The binder covered a surface of short helices and glycine-rich loops, dotted with methionines and acidic side chains, on the putative host cell surface-exposed lipoprotein Ltp-like HTH region domain-containing protein of Microlunatus sp. Gsoil 973. All structures and outcomes described here were computed, not measured.

Target sequence, possibly one domain of the protein: MGGMSKKGLIDQLSSPYGEGFDRADAKFAVNHITVNWNHQAALSAESYLEMGGMSESALIDQLHSPYGEQFTLKQARYGAHYAYTHH

Starting binder, a nanobody (VHH): EVQLVESGGGLVQPGGSLRLSCAASDYLSSFRMIGWYRQAPGKGREFVAAIFSNGELTYADSVKGRFTISRDNSKNTVYLQMNSLRAEDTAVYYCAALVMSIIRRRYWGQGTQVTVSS

Computed backbone of the complex, before any changes:
């Protein structure tokens, strides 16, 4: 498990195809838990590296993209770099 | 639960072509990545090609220029067009996907055999 961005977790919790929580409640809950979002980005990056086929720059783009994992750019850069250097 | 079913494998001569299909049980837009991997006898699984949800396509160097990945969203199907096939392309080809999920992110198909032989 693991490797979800803050926005991704809120989206998953509030999706009718996920947990179905009210979005305001999901956002409140996620904003009030203690999470190392850089570490989540590293876990997400590792999931992609286990599949293979991505350069570090492509991985940063996928981790940051609103159509991808939705990490902040700083988190995406941290996660991708960490995964490549500790893979 | 996601299911991926490959088809289109077979026996082909060197220089020939095949098109593989991967039918998904869910909308392709729900995947963060979907692509093709292969495993030759006695070897590890290696990356072939993938489509990422940000729109990027990627290829292994060994297949670049010969293989093309594509998709048809209306059929929830991803394709691998394989041209100029060589003996070293002989492998079981697997479709694989990453999804956004708290529980299980990775799914693999059953594989389809591609054999390139004279």
């Amino acid at each position: 498990m693991g490797g979800m961005s803050k926005k991704g977790l809120i989206d998953q919790l509030s999706s009718p195809y996920g947990e179905g929580f009210d979005r305001a409640d999901a956002k409140f809950a996620v904003n009030h838990i203690t999470v190392n979002w850089n570490h989540q980005a590293a876990l997400s990056a590792e999931s992609y590296l286990e599949m293979g086929g991505m350069s570090e720059s492509a991985l940063i783009d996928q981790l940051h993209s609103p159509y991808g994992e939705q990490f902040t750019l700083k988190q995406a850069r941290y996660g991708a770099h960490y995964a490549y250097t500790h893979h | 639960e996601v299911q991926l079913v490959e088809s289109g494998g077979g026996l082909v001569q060197p220089g020939g072509s095949l098109r593989l299909s991967c039918a998904a049980s869910d909308y392709l837009s729900s995947f963060r990545m979907i692509g093709w991997y292969r495993q030759a006898p006695g070897k590890g699984r290696e990356f072939v090609a993938a489509i990422f949800s940000n729109g990027e396509l990627t290829y292994a160097d060994s297949v670049k220029g010969r293989f093309t990945i594509s998709r048809d969203n209306s059929k929830n199907t991803v394709y691998l067009q394989m041209n100029s096939l060589r003996a070293e392309d002989t492998a079981v080809y697997y479709c694989a996907a990453l999804v956004m999920s708290i529980i299980r992110r990775r799914y693999w198909g059953q594989g389809t055999q591609v054999t390139v032989s004279s």

Numbering is sequential along each chain and follows no antibody scheme. Each variant was made from the running best, initially the starting binder, and compared with it.

Variant 1 combined R32K and A97S. In CDR1, Arg32 lay against target Tyr48 and Glu69 and hydrogen-bonded to Gln62 and Gly68; in CDR3, Ala97 grazed target Met51. Computed binding was essentially unchanged, and neither mutation was kept. Lysine retained the packing and formed a salt bridge with Glu69, perhaps offsetting the lost hydrogen bonds.

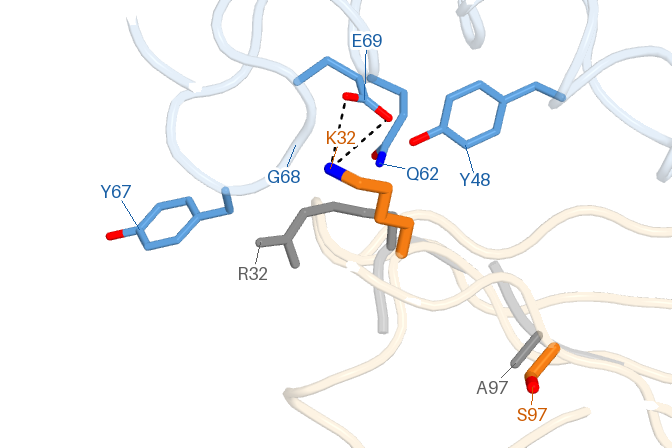
R32K and A97S near target Tyr48, Gln62 and Glu69, with old side chains gray, new ones orange and target residues blue. Dashes in these pictures mark polar contacts in a single prediction; the discussion ignores those that don't recur across predictions.

Variant 2 carried T58H and M100W. Thr58 in CDR2 hydrogen-bonded to the backbone of target Gly53, while Met100 in CDR3 brushed target Gln12. Predicted affinity was lower. The binder could not be placed reliably, so the cause remained open.

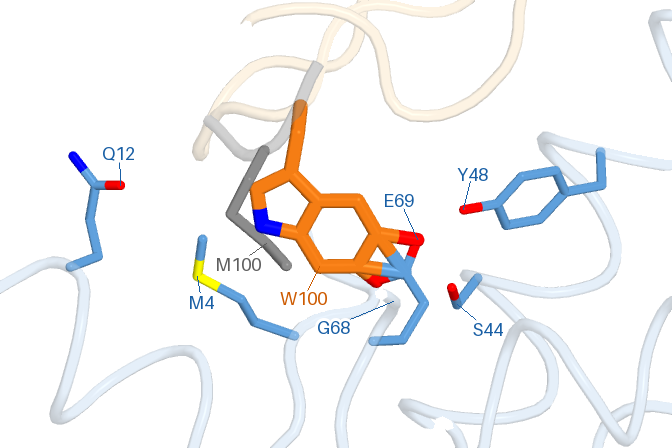
M100W near target Met4, Gln12 and Glu69.

Variant 3 introduced S53W, T58R and I102L. Ser53 in CDR2 hydrogen-bonded to target Gln62 and the Tyr67 backbone, Thr58 held target Gly53, and Ile102 in CDR3 rested on target Met4 and Gln12. Computed binding went down sharply, leaving no dependable model of the complex. Tryptophan may have been too large for the serine's polar niche.

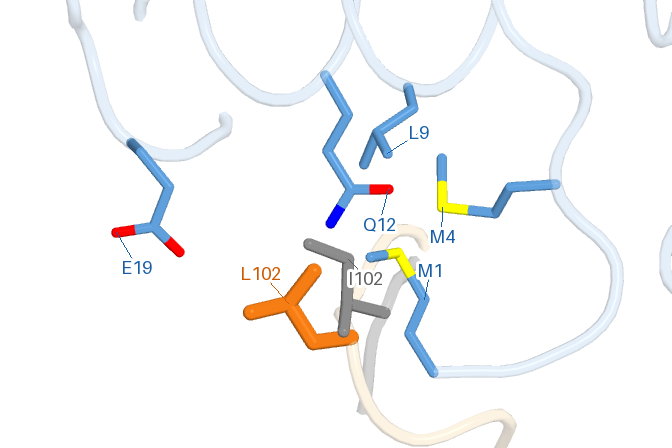
I102L beside target Met4, Leu9 and Gln12.

Variant 4 paired S53F, at that same serine, with R106L in CDR3, where arginine formed a salt bridge with target Glu50 and touched Met51. It came out far behind in the prediction. Its placement was uncertain, but bulk at binder position 53 was again a suspect.

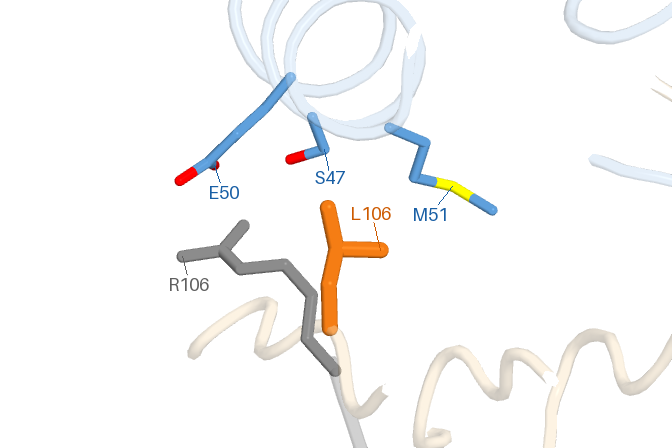
R106L beside target Ser47, Glu50 and Met51.

Variant 5 made F52L and I103T. Phe52 in CDR2 sat against target Tyr48 and Met54, whereas Ile103 in CDR3 had no lasting contact. The modelled interface improved greatly, and this became the running best. Leu52 kept both partners and Thr103 stayed unengaged, but binder Arg104 gained hydrogen bonds to target Ser44 and the Gly2 backbone. Either mutation might have let CDR3 settle closer.

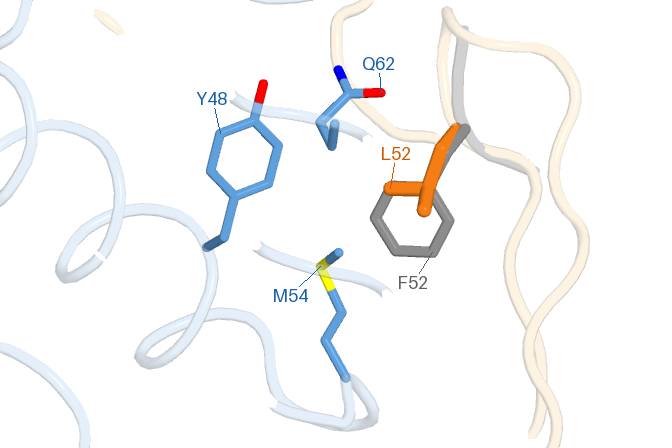
F52L with target Tyr48, Met54 and Gln62.

Variant 6 brought N54T, S101G and R105K. Asn54 in CDR2 hydrogen-bonded to target Gln62 through both backbone and side chain; the two CDR3 residues had no steady partners. Predicted affinity was much lower. Thr54 touched Gln62 without those bonds, and binder Leu52 and Arg104 lost contacts too. The missing bonds, or a loop loosened by glycine, could have been responsible.

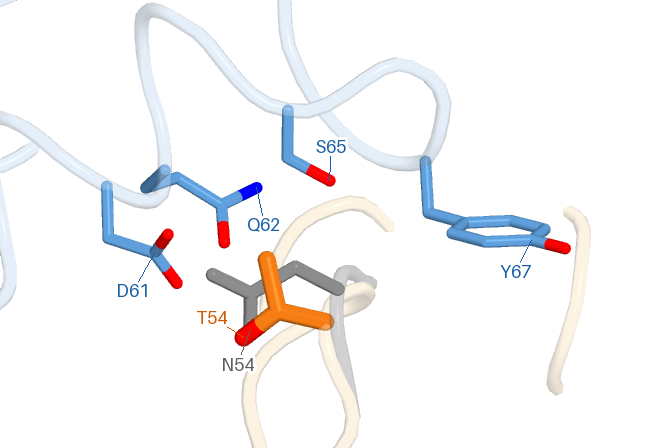
N54T near target Asp61, Gln62 and Ser65.

Variant 7 combined R32K, E56S and L98E. Arg32 engaged target Tyr48 and Glu69, Glu56 in CDR2 lay near the like-charged target Asp61, and Leu98 in CDR3 covered target Tyr48 and Met51. The set was computed to be strongly unfavorable. Lys32 lost Tyr48, Ser56 and Glu98 found no stable partners, and framework Tyr37 let go of Met51. Putting a charge on a hydrophobic patch was a likely cost.

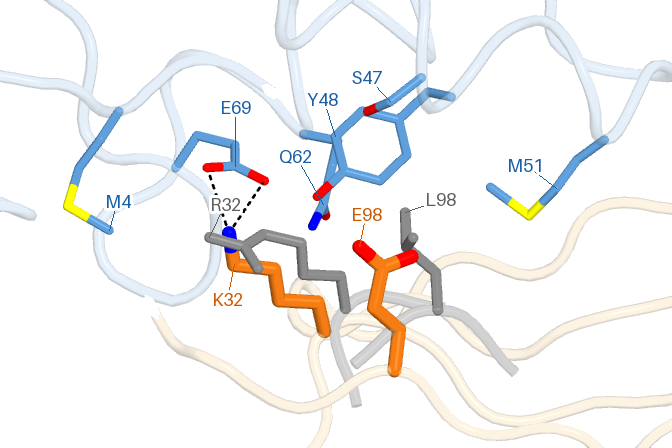
R32K and L98E with target Tyr48, Met51 and Glu69.

Variant 8 placed aromatic rings, through R32F, N54Y and E56H, at positions facing target Glu69, Gln62 and Asp61, respectively. The modelled interface deteriorated markedly. The rings found packing partners, including target Ala58 and Ser65, but these apparently could not replace the salt bridge to Glu69 and the asparagine's bonds to Gln62.

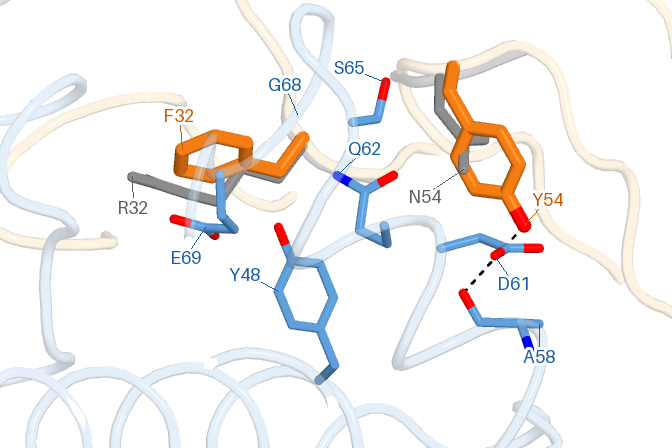
N54Y and R32F among target Tyr48, Ala58, Gln62 and Glu69.

Variant 9 carried S53N and L98Y, altering the serine bonded to target Gln62 and Tyr67 and the leucine over target Tyr48 and Met51. Computed binding fell steeply. No trustworthy binding geometry emerged, though both replacements were larger and may have crowded their sites.

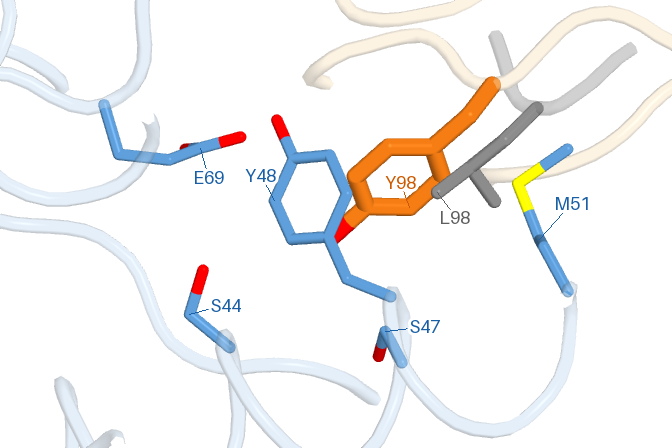
L98Y near target Ser47, Tyr48 and Met51.

Variant 10 introduced E56N, L98M and R104D. Glu56 bordered target Asp61 and Leu98 covered target Tyr48 and Met51, while Arg104 hydrogen-bonded to target Gly2, Gly3, Ser44 and Ser47 and paired with Glu69. Predicted affinity was far lower. Asp104 still bonded to the target's N-terminus but lost the salt bridge, and Asn56 and Met98 only skimmed the surface. Charge reversal and weaker packing probably both contributed.

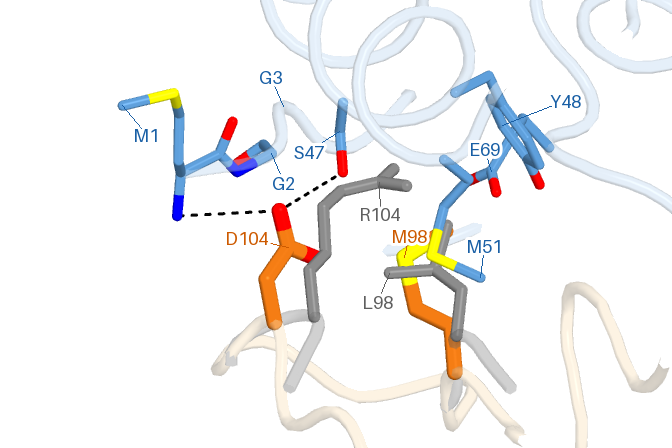
R104D and L98M with target Gly2, Ser47, Tyr48 and Glu69.

Variant 11 changed CDR3 with M100R, I102F and R104L. Met100 just reached target Tyr67, Ile102 lay on target Met1 and Met4, and Arg104 held its polar network. The variant came out ahead in the prediction and became the running best. Arg100 took over the bonds to the target's Gly2 and Gly3 backbone and the Glu69 salt bridge, while Leu104 settled on target Ser47 and Tyr48. Phe102 spread across target Met4, Leu9, Gln12, Leu13 and Glu19. Together, the mutations seemed to add hydrophobic coverage while preserving a charged anchor.

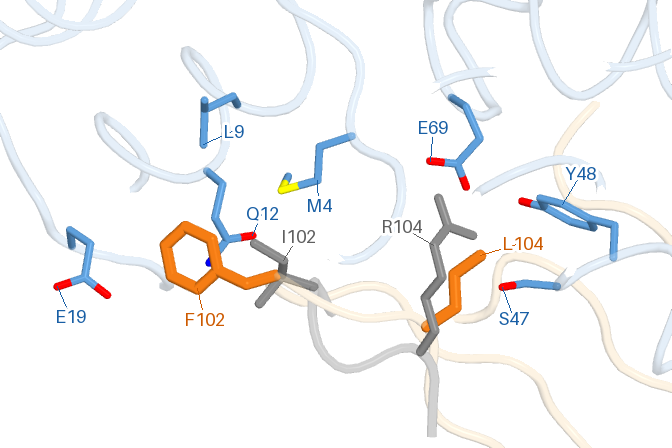
R104L and I102F among target Met4, Leu9, Gln12, Ser47 and Tyr48.

Variant 12 enlarged two leucines with L98Y and L104F; both touched target Tyr48, alongside Met51 and Ser47, respectively. Computed binding went down. Phe104 reached more of the target, but Tyr98 lost Tyr48, and binder Arg32 and Tyr37 shed contacts. Two rings so close together may have displaced their neighbors.

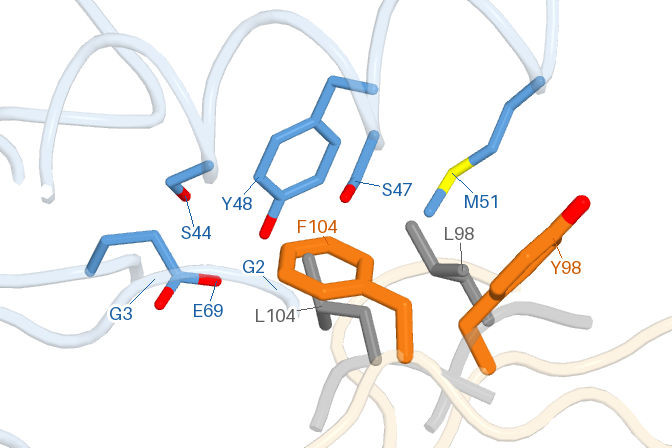
L104F and L98Y with target Ser44, Ser47, Tyr48 and Met51.

Variant 13 joined S53R, at the serine bonded to target Gln62 and Tyr67, with F102L, on the patch around target Leu9. The pair was computed to be highly unfavorable, and the binder's position was unresolved. This fitted a need for a small residue at position 53, although that position was never mutated alone.

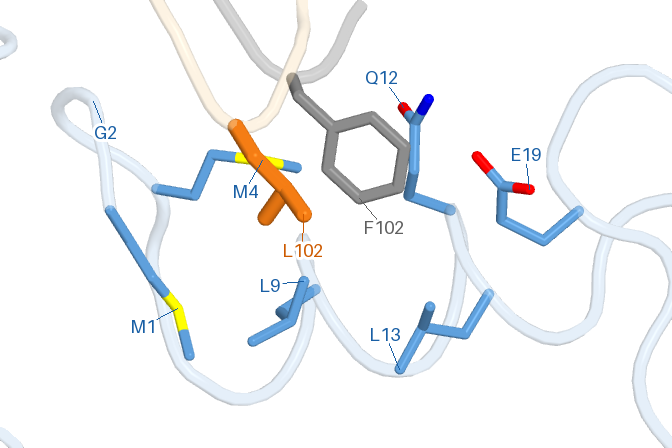
F102L near target Met4, Leu9 and Leu13.

Variant 14 comprised N54I, F102Y and R106S. Asn54 bonded to target Gln62, Phe102 covered the target's Leu9 patch, and Arg106 paired with target Glu50. Predicted affinity stayed about level, and the running best stood. Ile54 kept the backbone bond to Gln62, Tyr102 added a hydrogen bond to target Glu19, and binder Ser106 and Trp108 touched target Met51. The gains may have balanced the lost polar contacts.

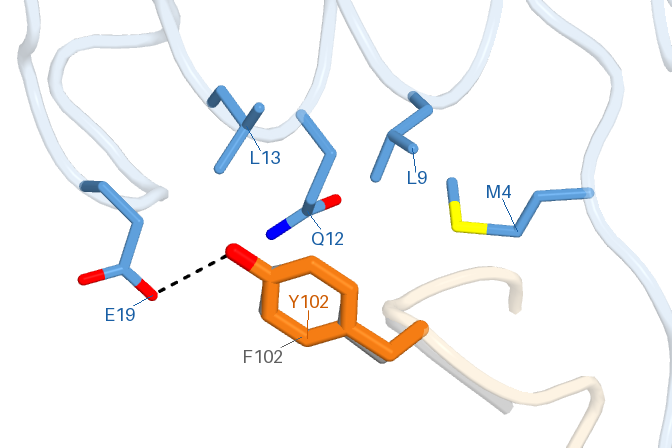
F102Y with target Met4, Leu9, Gln12 and Glu19.

Variant 15 made R32H and S101V. Arg32 contacted target Tyr48, Gln62, Gly68 and Glu69, whereas Ser101 lightly touched target Met4 and Gln12. The modelled interface deteriorated severely. His32 retained only a backbone bond to Gln62, and Val101 remained marginal, suggesting that the short, mostly neutral histidine could not stand in for arginine.

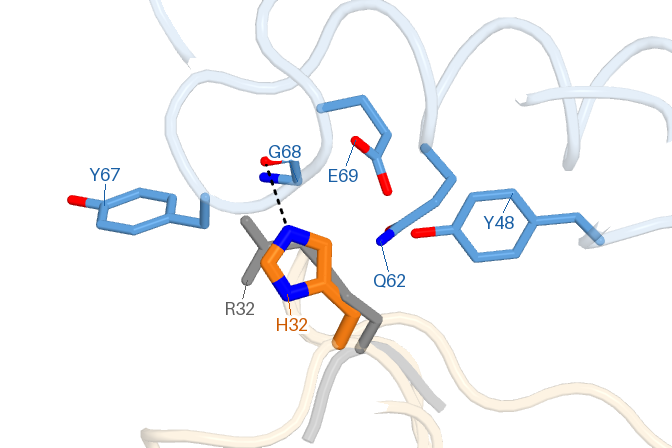
R32H near target Tyr48, Gln62, Gly68 and Glu69.

Variant 16 combined N54L, T58Q and R100Y. Asn54 bonded to target Gln62, Thr58 to target Gly53, and Arg100 to target Gly2, Gly3 and Glu69. It fell far behind in the prediction. Without a credible docked structure the cause was unclear, though tyrosine could not have supplied the arginine's charge.

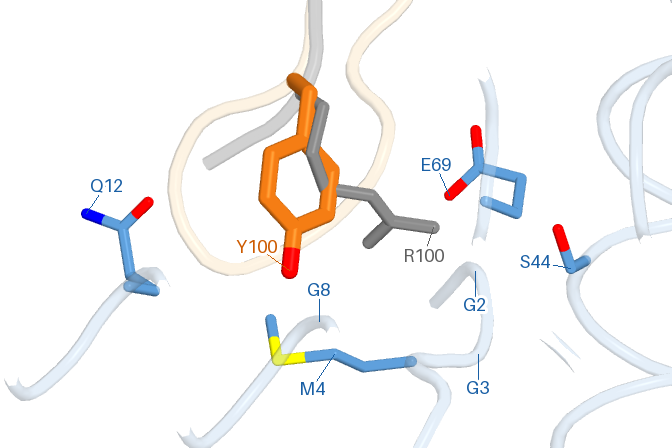
R100Y beside target Gly2, Gly3, Met4 and Glu69.

Variant 17 paired T58L with R106S, replacing the threonine bonded to target Gly53 and the arginine engaging target Glu50 and Met51. Computed binding went up, making this the running best. Leu58 lay against target Met54, and Ser106 still touched Met51. Hydrophobic packing plausibly outweighed the lost hydrogen bond and salt bridge, but neither mutation was tested alone.

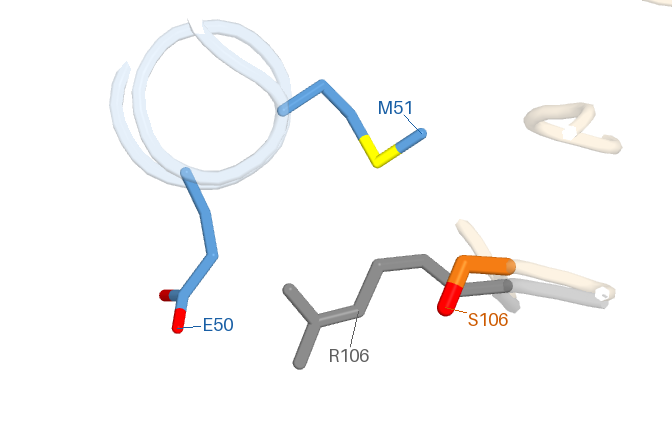
R106S beside target Glu50 and Met51.

Variant 17 was the best overall, carrying F52L, T58L, M100R, I102F, I103T, R104L and R106S. Its interface was modelled with confidence, and its predicted affinity was far higher than that of the starting binder.

Final sequence: EVQLVESGGGLVQPGGSLRLSCAASDYLSSFRMIGWYRQAPGKGREFVAAILSNGELLYADSVKGRFTISRDNSKNTVYLQMNSLRAEDTAVYYCAALVRSFTLRSYWGQGTQVTVSS

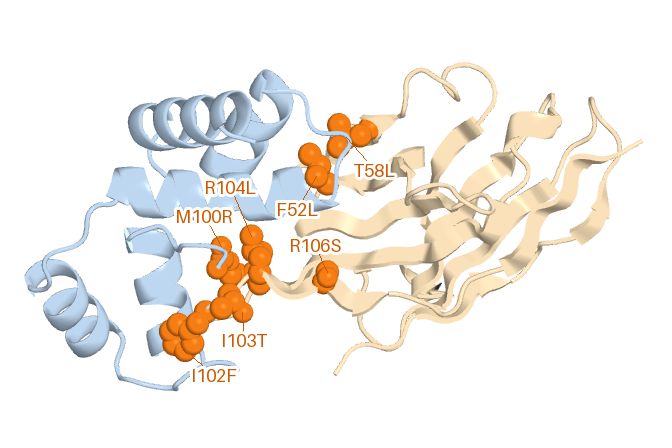
The final complex, with the target pale blue, the binder pale orange and the side chains that differ from the start as orange spheres.

The predictions favored a binder that covered the target's Tyr48, Met51 and Met54 with medium-sized hydrophobic side chains: leucines at 52, 58, 98 and 104, supported by Met33 and framework Tyr37 and Phe47. An aromatic ring at binder position 102 suited the patch around target Met4 and Leu9. They also favored long, positive side chains near target Glu69, supplied by binder Arg32 and Arg100, and small hydrogen-bonding partners for target Gln62, supplied by binder Ser53 and Asn54. The salt bridge to target Glu50 appeared dispensable. Although always tested alongside other mutations, the binder changes to avoid appeared to be anything larger than serine at 53, replacing leucine at 98, losing the positive charge at 32, and removing the CDR3 arginine that paired with Glu69 without providing another.